# Side-chain changes in a minibinder against a putative nucleic acid-binding protein

The target is a putative nucleic acid-binding protein from Actinomycetes.

Target sequence: MKHPDRVVIDTNVLIVSNGKAEHVTDACVNSAIEFLEHVEAHGVVVLDSSWHIFDEYEKYCSFKGQPGVGDRFFLHLHRTQADPRHVQKVEISKDDQGSYLEIPDGLRAFDPSDHKFVAVVISDEHKSVIVNCADSDWKEAAQELKQHRIVVVELCDI

Starting binder sequence: VKRKLTKKERQEARMRRIAMYLLRVFAEDAEATEEEAERYRELAEARGLEGMWEIVYPAWQRAVNA

A model of the two together, with the target as the first chain:
């Protein structure tokens, strides 16, 4: 399967790749791992310049204890965040309501915890895609996301 | 006849595959020769899951502290 080269990574991809999510299939775990390996070697991860996405990853990834693949990928992001061959950042405008000014009105009801990923894709001057796994919220919003030309790649359902 | 794996056995098999993946990645990061990488793989395959983590964990800590 061909993976996208410029990506906004939903936190679930890192969580699933750590292997401790008991509700996902082994195929889903393998898909997340394969994707992260591809992105590290060949892709660009797009983050926000205010570190809201990075701060969310930090809640679920750890440098202590036994590592998962997502933990190691997060270390890779730490080490390469200043290298535009691996990481690029865009500005987004968080408001006091826990959302972002860039979010279209049609997407305001979409899960607010995921608005930062949408805001990054909308703000990015280059075409990037959101990559997700094991979360039905992106699929449930698929028609509205498509209307706003937001591409979501689903690595697995569960 | 084959017996069904328990939930615990399936989870352990998953974590074993992840440990093998990380060992390979850390060997590549350390620029191990093909012979060295094969040696690490053989040692890891001969161990149980906790023995695999005994190999992986020091490599992880070196990477974190680099």
């Amino acid at each position: 399967m061909k993976h996208p080269d410029r990506v906004v990574i939903d936190t679930n991809v890192l969580i699933v790749s750590n292997g401790k999510a008991e509700h996902v299939t082994d195929a889903c775990v393998n898909s997340a791992i394969e994707f992260l390996e591809h992105v590290e070697a060949h892709g660009v991860v797009v983050l926000d310049s205010s570190w809201h996405i990075f701060d969310e990853y930090e809640k679920y990834c750890s440098f202590k204890g036994q590592p998962g693949v997502g933990d190691r990928f997060f270390l890779h992001l730490h080490r390469t965040q200043a290298d535009p061959r691996h990481v690029q950042k865009v500005e987004i405008s968080k408001d006091d309501q826990g959302s972002y000014l860039e979010i279209p009105d049609g997407l305001r009801a979409f899960d607010p915890s995921d608005h930062k990923f949408v805001a990054v894709v909308i703000s990015d001057e280059h075409k990037s895609v959101i990559v997700n796994c094991a979360d039905s919220d992106w699929k449930e919003a698929a028609q509205e996301l498509k209307q706003h030309r937001i591409v979501v790649v689903e690595l697995c359902d569960i | 006849v084959k017996r069904k794996l328990t939930k615990k056995e399936r989870q352990e098999a998953r974590m074993r595959r992840i440990a093998m993946y990380l060992l390979r990645v850390f060997a590549e990061d350390a620029e191990a020769t093909e012979e060295e990488a094969e040696r690490y793989r053989e040692l890891a395959e001969a161990r149980g899951l906790e023995g695999m983590w005994e190999i992986v964990y020091p490599a992880w800590q070196r990477a974190v502290n680099a």

All structures and effects on binding are computed, not measured, and each ranking reflects how a structure prediction model judges the interface.

## 1. Y21→L and V56→W

Binder Y21, in helix 1, rests against target I33, E37 and V69, while V56, in helix 3, only grazes target P67. The variant ranks far worse than the starting sequence, which remains the working design. The model cannot place it reliably on the target. Leucine may cover less of the mostly nonpolar patch, or tryptophan may be too large beside P67, but the two effects cannot be separated.

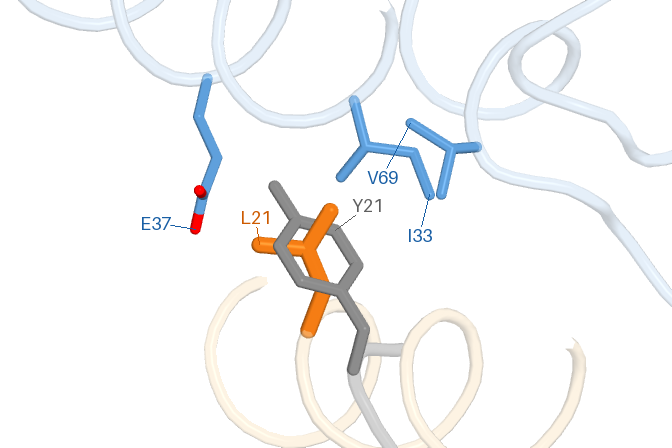
Binder Y21→L beside target I33, E37 and V69, with the old side chain in gray, the new one in orange and target residues in blue. Throughout, dashed lines are the polar contacts of just the one model drawn; a bond that most other predictions lack is treated as absent in the text.

## 2. L22→M and A63→K

In helix 1, binder L22 nestles among target P67, G68, V69 and R72. The backbone of A63, in helix 3, hydrogen-bonds to target R79. This pair ranks far worse and is dropped.

M22 retains P67 and R72 but loses G68 and V69, while K63 keeps the backbone bond and adds target L75. Binder F26, W60 and A66 also lose interactions. A flexible methionine may fill the site less snugly than branched leucine.

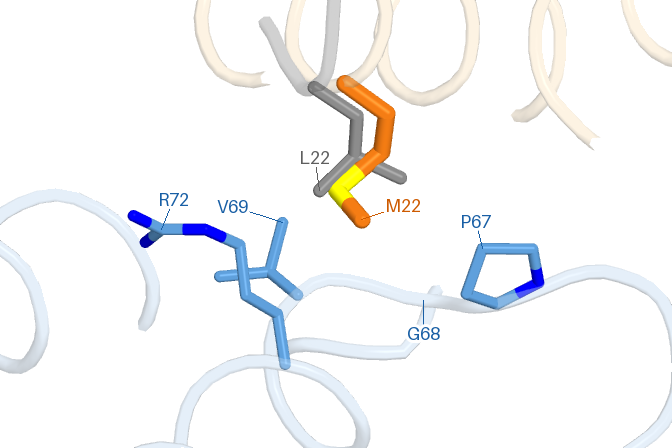
Binder L22→M with target P67, G68, V69 and R72.

## 3. I18→Y and V25→Y

Both changes lie in helix 1. Binder I18 lightly contacts target S17, N18, G19, V29, I33, G68 and V69, and V25 leans on target R72. With the two tyrosines, the design ranks far worse and has no dependable placement. Position 18 is closely surrounded, so an aromatic ring there plausibly crowds the target, although Y25 may contribute.

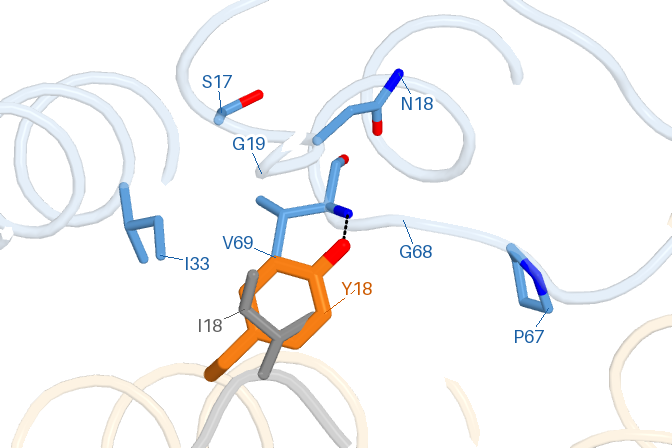
Binder I18→Y among target S17, N18, G19, I33, P67, G68 and V69.

## 4. Q11→S and W53→H

Binder Q11, in helix 1, hydrogen-bonds to the backbone of target G19. W53, in helix 3, covers target Q66 and P67. The result ranks worse, leaving the working design unchanged.

S11 makes no lasting contact, and H53 reaches only Q66. Binder I18 and V56 pick up contacts, but M15 loses target K20 and L22 loses target V69. Serine is probably too short to replace glutamine's bond to the target loop.

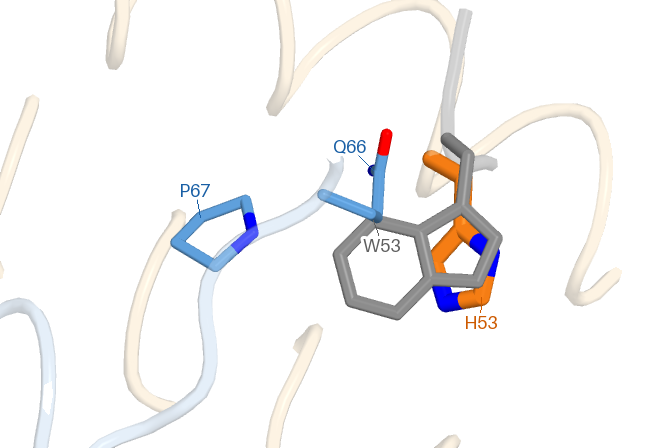
Binder W53→H next to target Q66 and P67.

## 5. I18→V and Y57→R

Binder I18 sits loosely between the target's S17–G19 stretch and G68–V69, and Y57, in helix 3, lies against target G65. The variant ranks worse and is not kept.

V18 settles against G68 and R57 hydrogen-bonds to target Q66, while binder W60 loses its bond to the G65 backbone. The shorter valine may leave space unfilled, but the contacts offer no clear explanation.

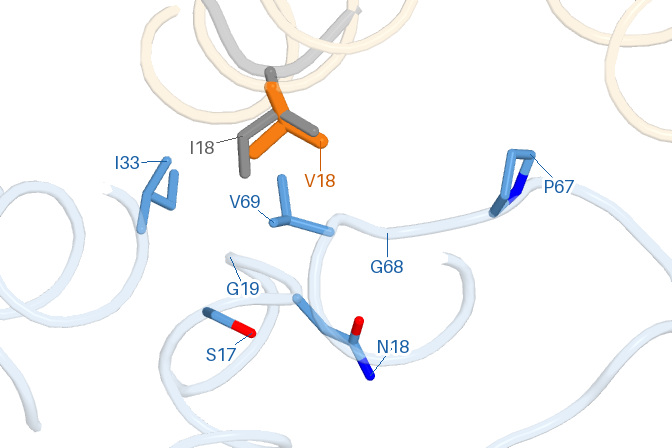
Binder I18→V with target S17, N18, G19, I33, P67, G68 and V69.

## 6. Y21→I and W53→Y

Binder Y21 spans target I33, E37 and V69, and W53 contacts target Q66 and P67. The ranking stays about level, so the working design stands.

I21 keeps only I33 and Y53 only Q66, while binder V56 closes on P67. Neither original ring appears indispensable in this setting. The tolerance of isoleucine also casts more suspicion on V56→W in variant 1.

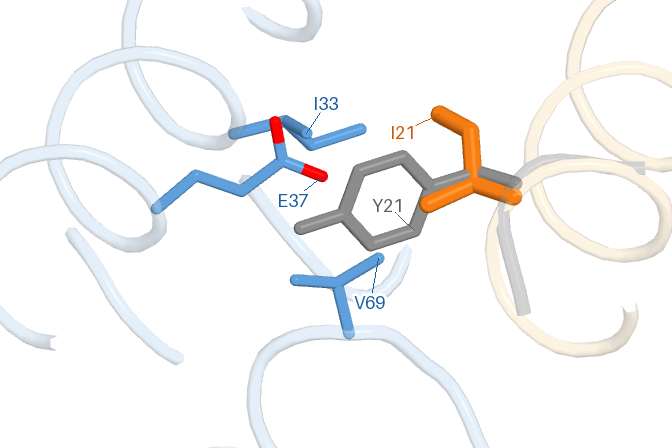
Binder Y21→I near target I33, E37 and V69.

## 7. R17→T and L22→N

In helix 1, binder R17 forms a salt bridge with target D26, and L22 occupies the site lined by target P67, G68, V69 and R72. Together the changes rank far worse, and the model finds no convincing complex. Threonine cannot supply the salt bridge, and asparagine puts a polar amide in a largely nonpolar site. Either could account for the decline.

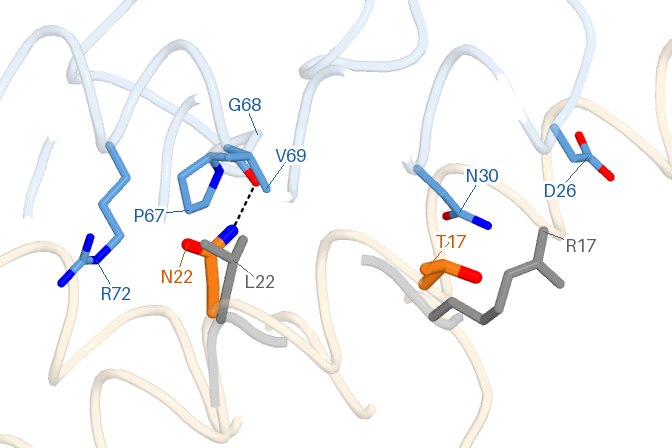
Binder R17→T and L22→N with target D26, N30, P67, G68, V69 and R72.

## 8. Y21→M and Y57→L

Binder Y21 contacts target I33, E37 and V69, while Y57 rests on target G65. This combination ranks worse and is set aside.

M21 holds I33 and E37 but not V69. L57 moves to target Q66, and binder W60 again loses its bond to G65. Since I21 also gives up V69 without a penalty in variant 6, the change at 57 may matter more.

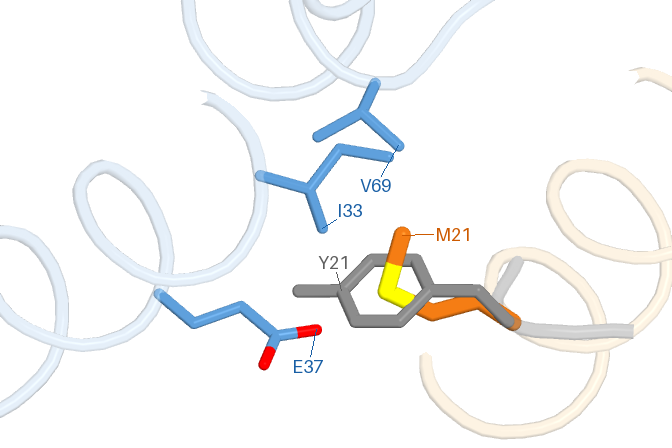
Binder Y21→M alongside target I33, E37 and V69.

## 9. R14→F and V56→M

Binder R14, in helix 1, hydrogen-bonds to the backbones of target G19, A21 and V24, lies against G19 and V29, and forms a salt bridge with D26. V56 only brushes target P67. The variant ranks far worse, with no trustworthy binding geometry. Phenylalanine can supply neither the hydrogen bonds nor the charge, making the loss of R14 a likely cause, though M56 is not ruled out.

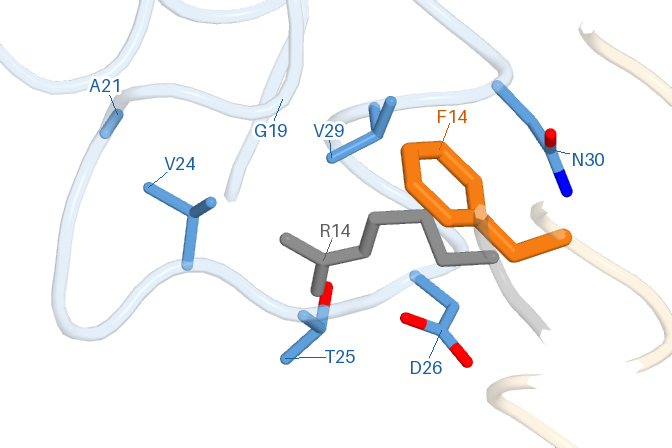
Binder R14→F with target G19, A21, V24, T25, D26, V29 and N30.

## 10. V25→R and Y57→T

Binder V25 touches target R72, and Y57 touches target G65. This variant ranks better and becomes the working design, carrying both changes forward.

R25 forms salt bridges with target E37 and E40 and still lies along R72, despite their like charges. T57 only skims target G65–P67. Binder Y21 gains a hydrogen bond to E37 and V56 meets P67, while the bonds from binder W60 to G65 and from A66 to target R79 disappear.

Reaching the acidic pair is the likeliest benefit, although R25 is not tested alone. The W60 bond is also lost in variants 5 and 8, so its absence cannot by itself explain their lower ranks.

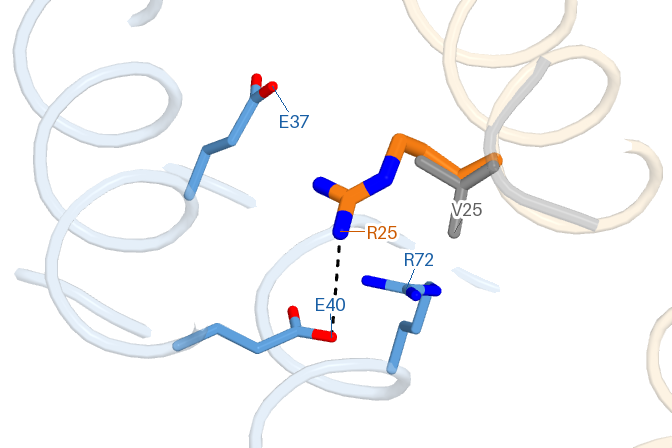
Binder V25→R with target E37, E40 and R72.

## 11. R24→H and V56→D

Binder R24, in helix 1, pairs with target E37 in a salt bridge, and V56 now rests on target P67. Against the updated working design, the variant ranks far worse and cannot be positioned with confidence. Histidine is shorter than arginine and mostly neutral, while aspartate places a charge against a proline ring. Both are plausible liabilities.

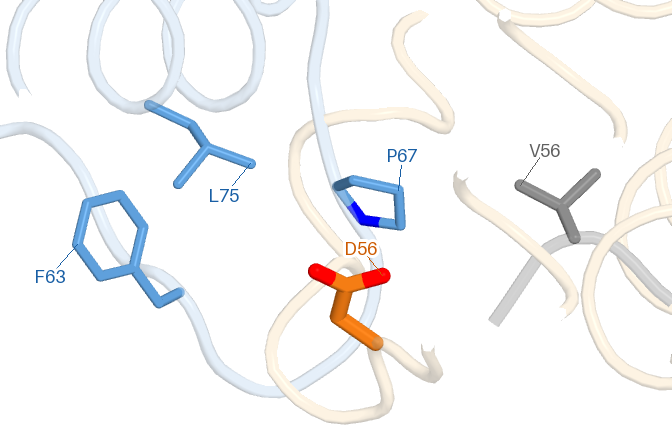
Binder V56→D near target F63, P67 and L75, with the variant overlaid on the earlier design's pose.

## 12. I18→V and W60→V

Binder I18 makes only light contacts, whereas W60, in helix 3, spreads across target F63, P67, D71, R72 and L75. The two valines rank far worse, and the predicted placement becomes unreliable. I18→V accompanies a milder decline in variant 5, which suggests that removing tryptophan's broad surface does much of the damage here.

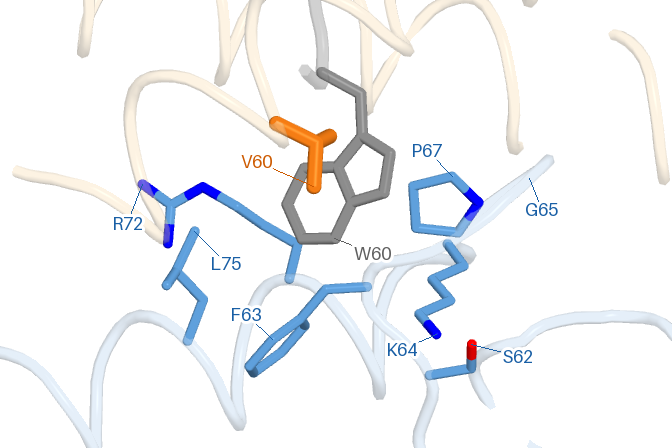
Binder W60→V with target S62, F63, K64, G65, P67, R72 and L75.

## 13. L22→Y and F26→W

Binder L22 contacts target P67, G68, V69 and R72, and F26, one helical turn away, also meets R72. The larger pair ranks far worse and is discarded.

Y22 hydrogen-bonds to the G68 backbone but loses V69, and W26 has no persistent contact. Binder Y21 lets go of target E37, which binder E28 now approaches with a like charge. The added bulk probably disturbs how helix 1 sits.

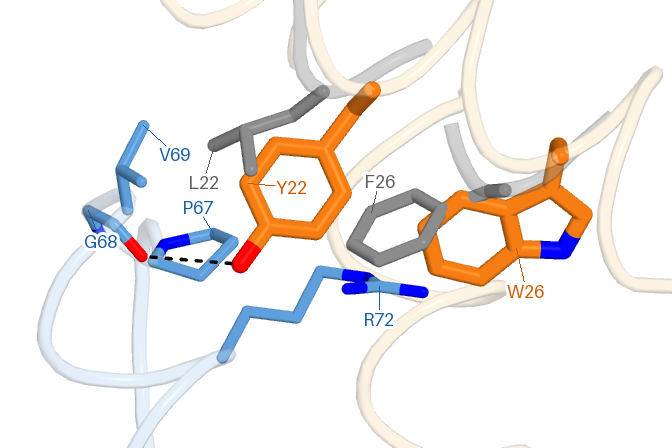
Binder L22→Y and F26→W beside target P67, G68, V69 and R72.

## 14. A63→K and A66→Q

Binder A63 hydrogen-bonds through its backbone to target R79, which the terminal A66 barely reaches. The pair ranks better, and both changes enter the working design.

Neither new side chain touches the target consistently, but the binder shifts. Its I18 meets target I33, its D29 forms a salt bridge with R79, and its E36, in helix 2, reaches target F63. The salt bridges from binder K7 to target E22 and from R24 to E37 are lost, as is L22's contact with P67.

The benefit seems indirect, and the contacts do not show what drives the shift. A63→K also appears in the far worse variant 2, so its effect may depend on context, or L22→M may dominate there.

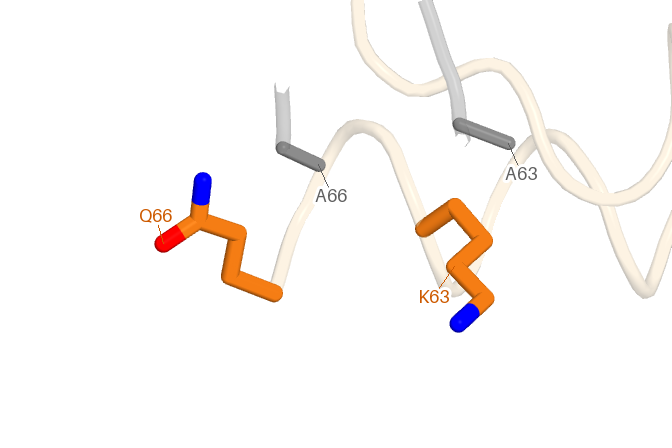
Binder A63→K and A66→Q, with the earlier binder overlaid on the variant's pose and no target residue near enough to draw.

## 15. Q11→R and E42→A

Binder Q11 bonds to the target G19 backbone and now also lies against target E22. E42, in helix 2, grazes target Q66. The ranking is far worse than that of the working design.

R11 forms a salt bridge with E22 but gives up the G19 bond, and A42 makes no stable contact. As in variant 4, losing that backbone bond may be costly, even with a charge pair in exchange.

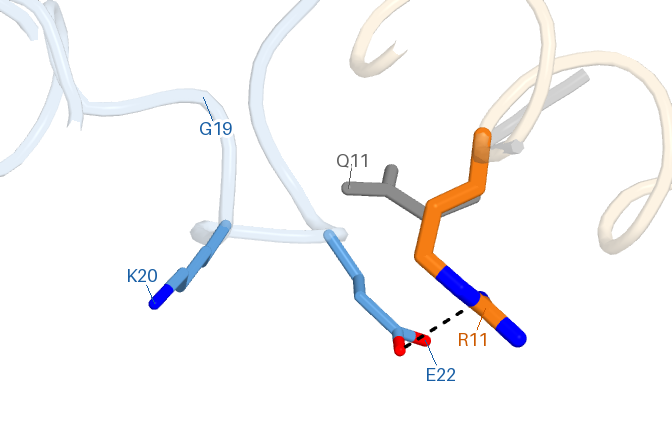
Binder Q11→R with target G19, K20 and E22.

## 16. Q11→R and W53→Y

Binder Q11 contacts target G19 and E22, while W53 has no regular target contact in the shifted pose. This variant ranks far worse and yields no reliable complex. Q11→R is the natural suspect, given variant 15 and the tolerance of W53→Y in variant 6. That tolerance, however, belongs to the earlier pose.

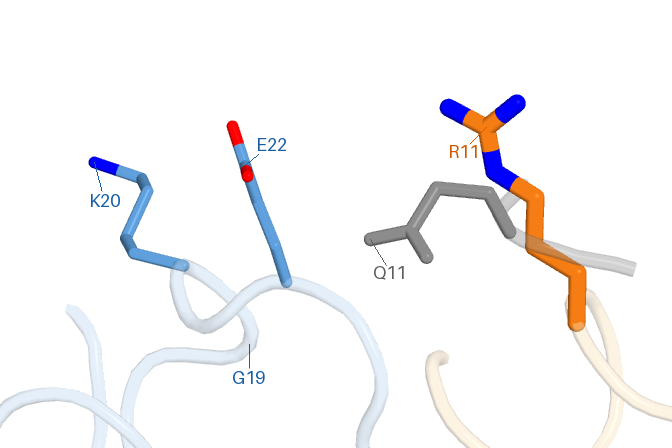
Binder Q11→R near target G19, K20 and E22.

## 17. D29→E and E31→F

In the loop after helix 1, binder D29 forms a salt bridge with target R79, and E31 lies at the edge of contact with the same residue. The variant ranks worse, so neither change is retained.

The binder shifts again, with E29 pairing with target R72 and F31 making no sustained contact. The interactions lost in variant 14 from binder K7, L22 and R24 return, but R14 loses its bond to target G19 and M15 loses target K20. The longer acid may favor a placement that holds this target loop less well.

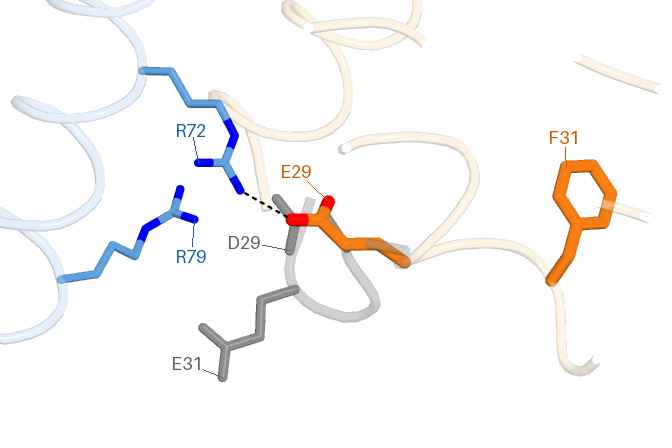
Binder D29→E and E31→F with target R72 and R79.

## 18. D29→E and W53→Y

Binder D29 pairs with target R79, and W53 has no consistent partner on the target. The combination ranks far worse, with no credible placement, and the working design stays. Both variants with E29 fall in rank, suggesting that the length of the acid matters. Both recent variants with Y53 also fall, so W53 might support the binder's own fold.

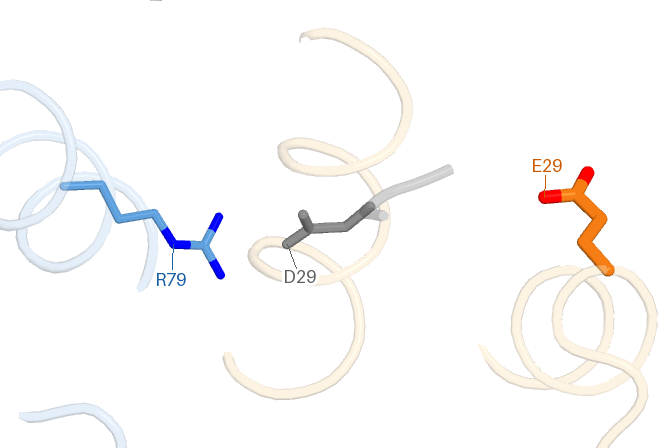
Binder D29→E near target R79, with the variant overlaid on the earlier design's pose.

## The final design and what the target favors

The best design is variant 14, which carries V25→R, Y57→T, A63→K and A66→Q. It ranks far better than the start, and its interface is predicted with confidence.

Final binder sequence: VKRKLTKKERQEARMRRIAMYLLRRFAEDAEATEEEAERYRELAEARGLEGMWEIVTPAWQRKVNQ

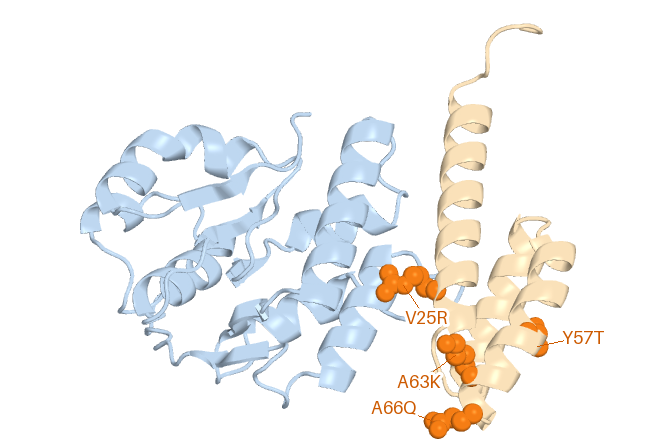
The final complex, with the target in pale blue, the binder in pale orange and side chains that differ from the start as orange spheres.

Because every variant pairs two changes, preferences at single positions remain inferences. The predictions favor an interface carried mainly by helix 1. At one end, binder Q11 and R14 donate hydrogen bonds to the backbone of the target loop around G19, M15 covers target G19 and K20, and R14 and R17 pair with target D26. In the middle, binder I18, Y21 and L22 cover target I33, G68 and V69. Leucine is preferred at 22 and isoleucine at 18, while 21 can accept a smaller nonpolar residue. Farther along, a long, positive side chain at 25 reaches target E37 and E40, and a short acid at 29 meets target R79.

The other helices cover the target surface around F63 and L75. Binder W60 does this in the earlier pose, while in the final one helix 2 takes over, with E36, R39 and Y40 against F63, E36 also reaching L75 and R79, and L43 against Q66.

The predictions disfavor removing the hydrogen-bond donors or charges at binder positions 11, 14 and 17, placing aromatic or polar residues at 22, adding bulk at 18, and putting large or charged residues at 56. A new salt bridge appears most useful when it leaves the backbone bonds and nonpolar contacts of helix 1 intact.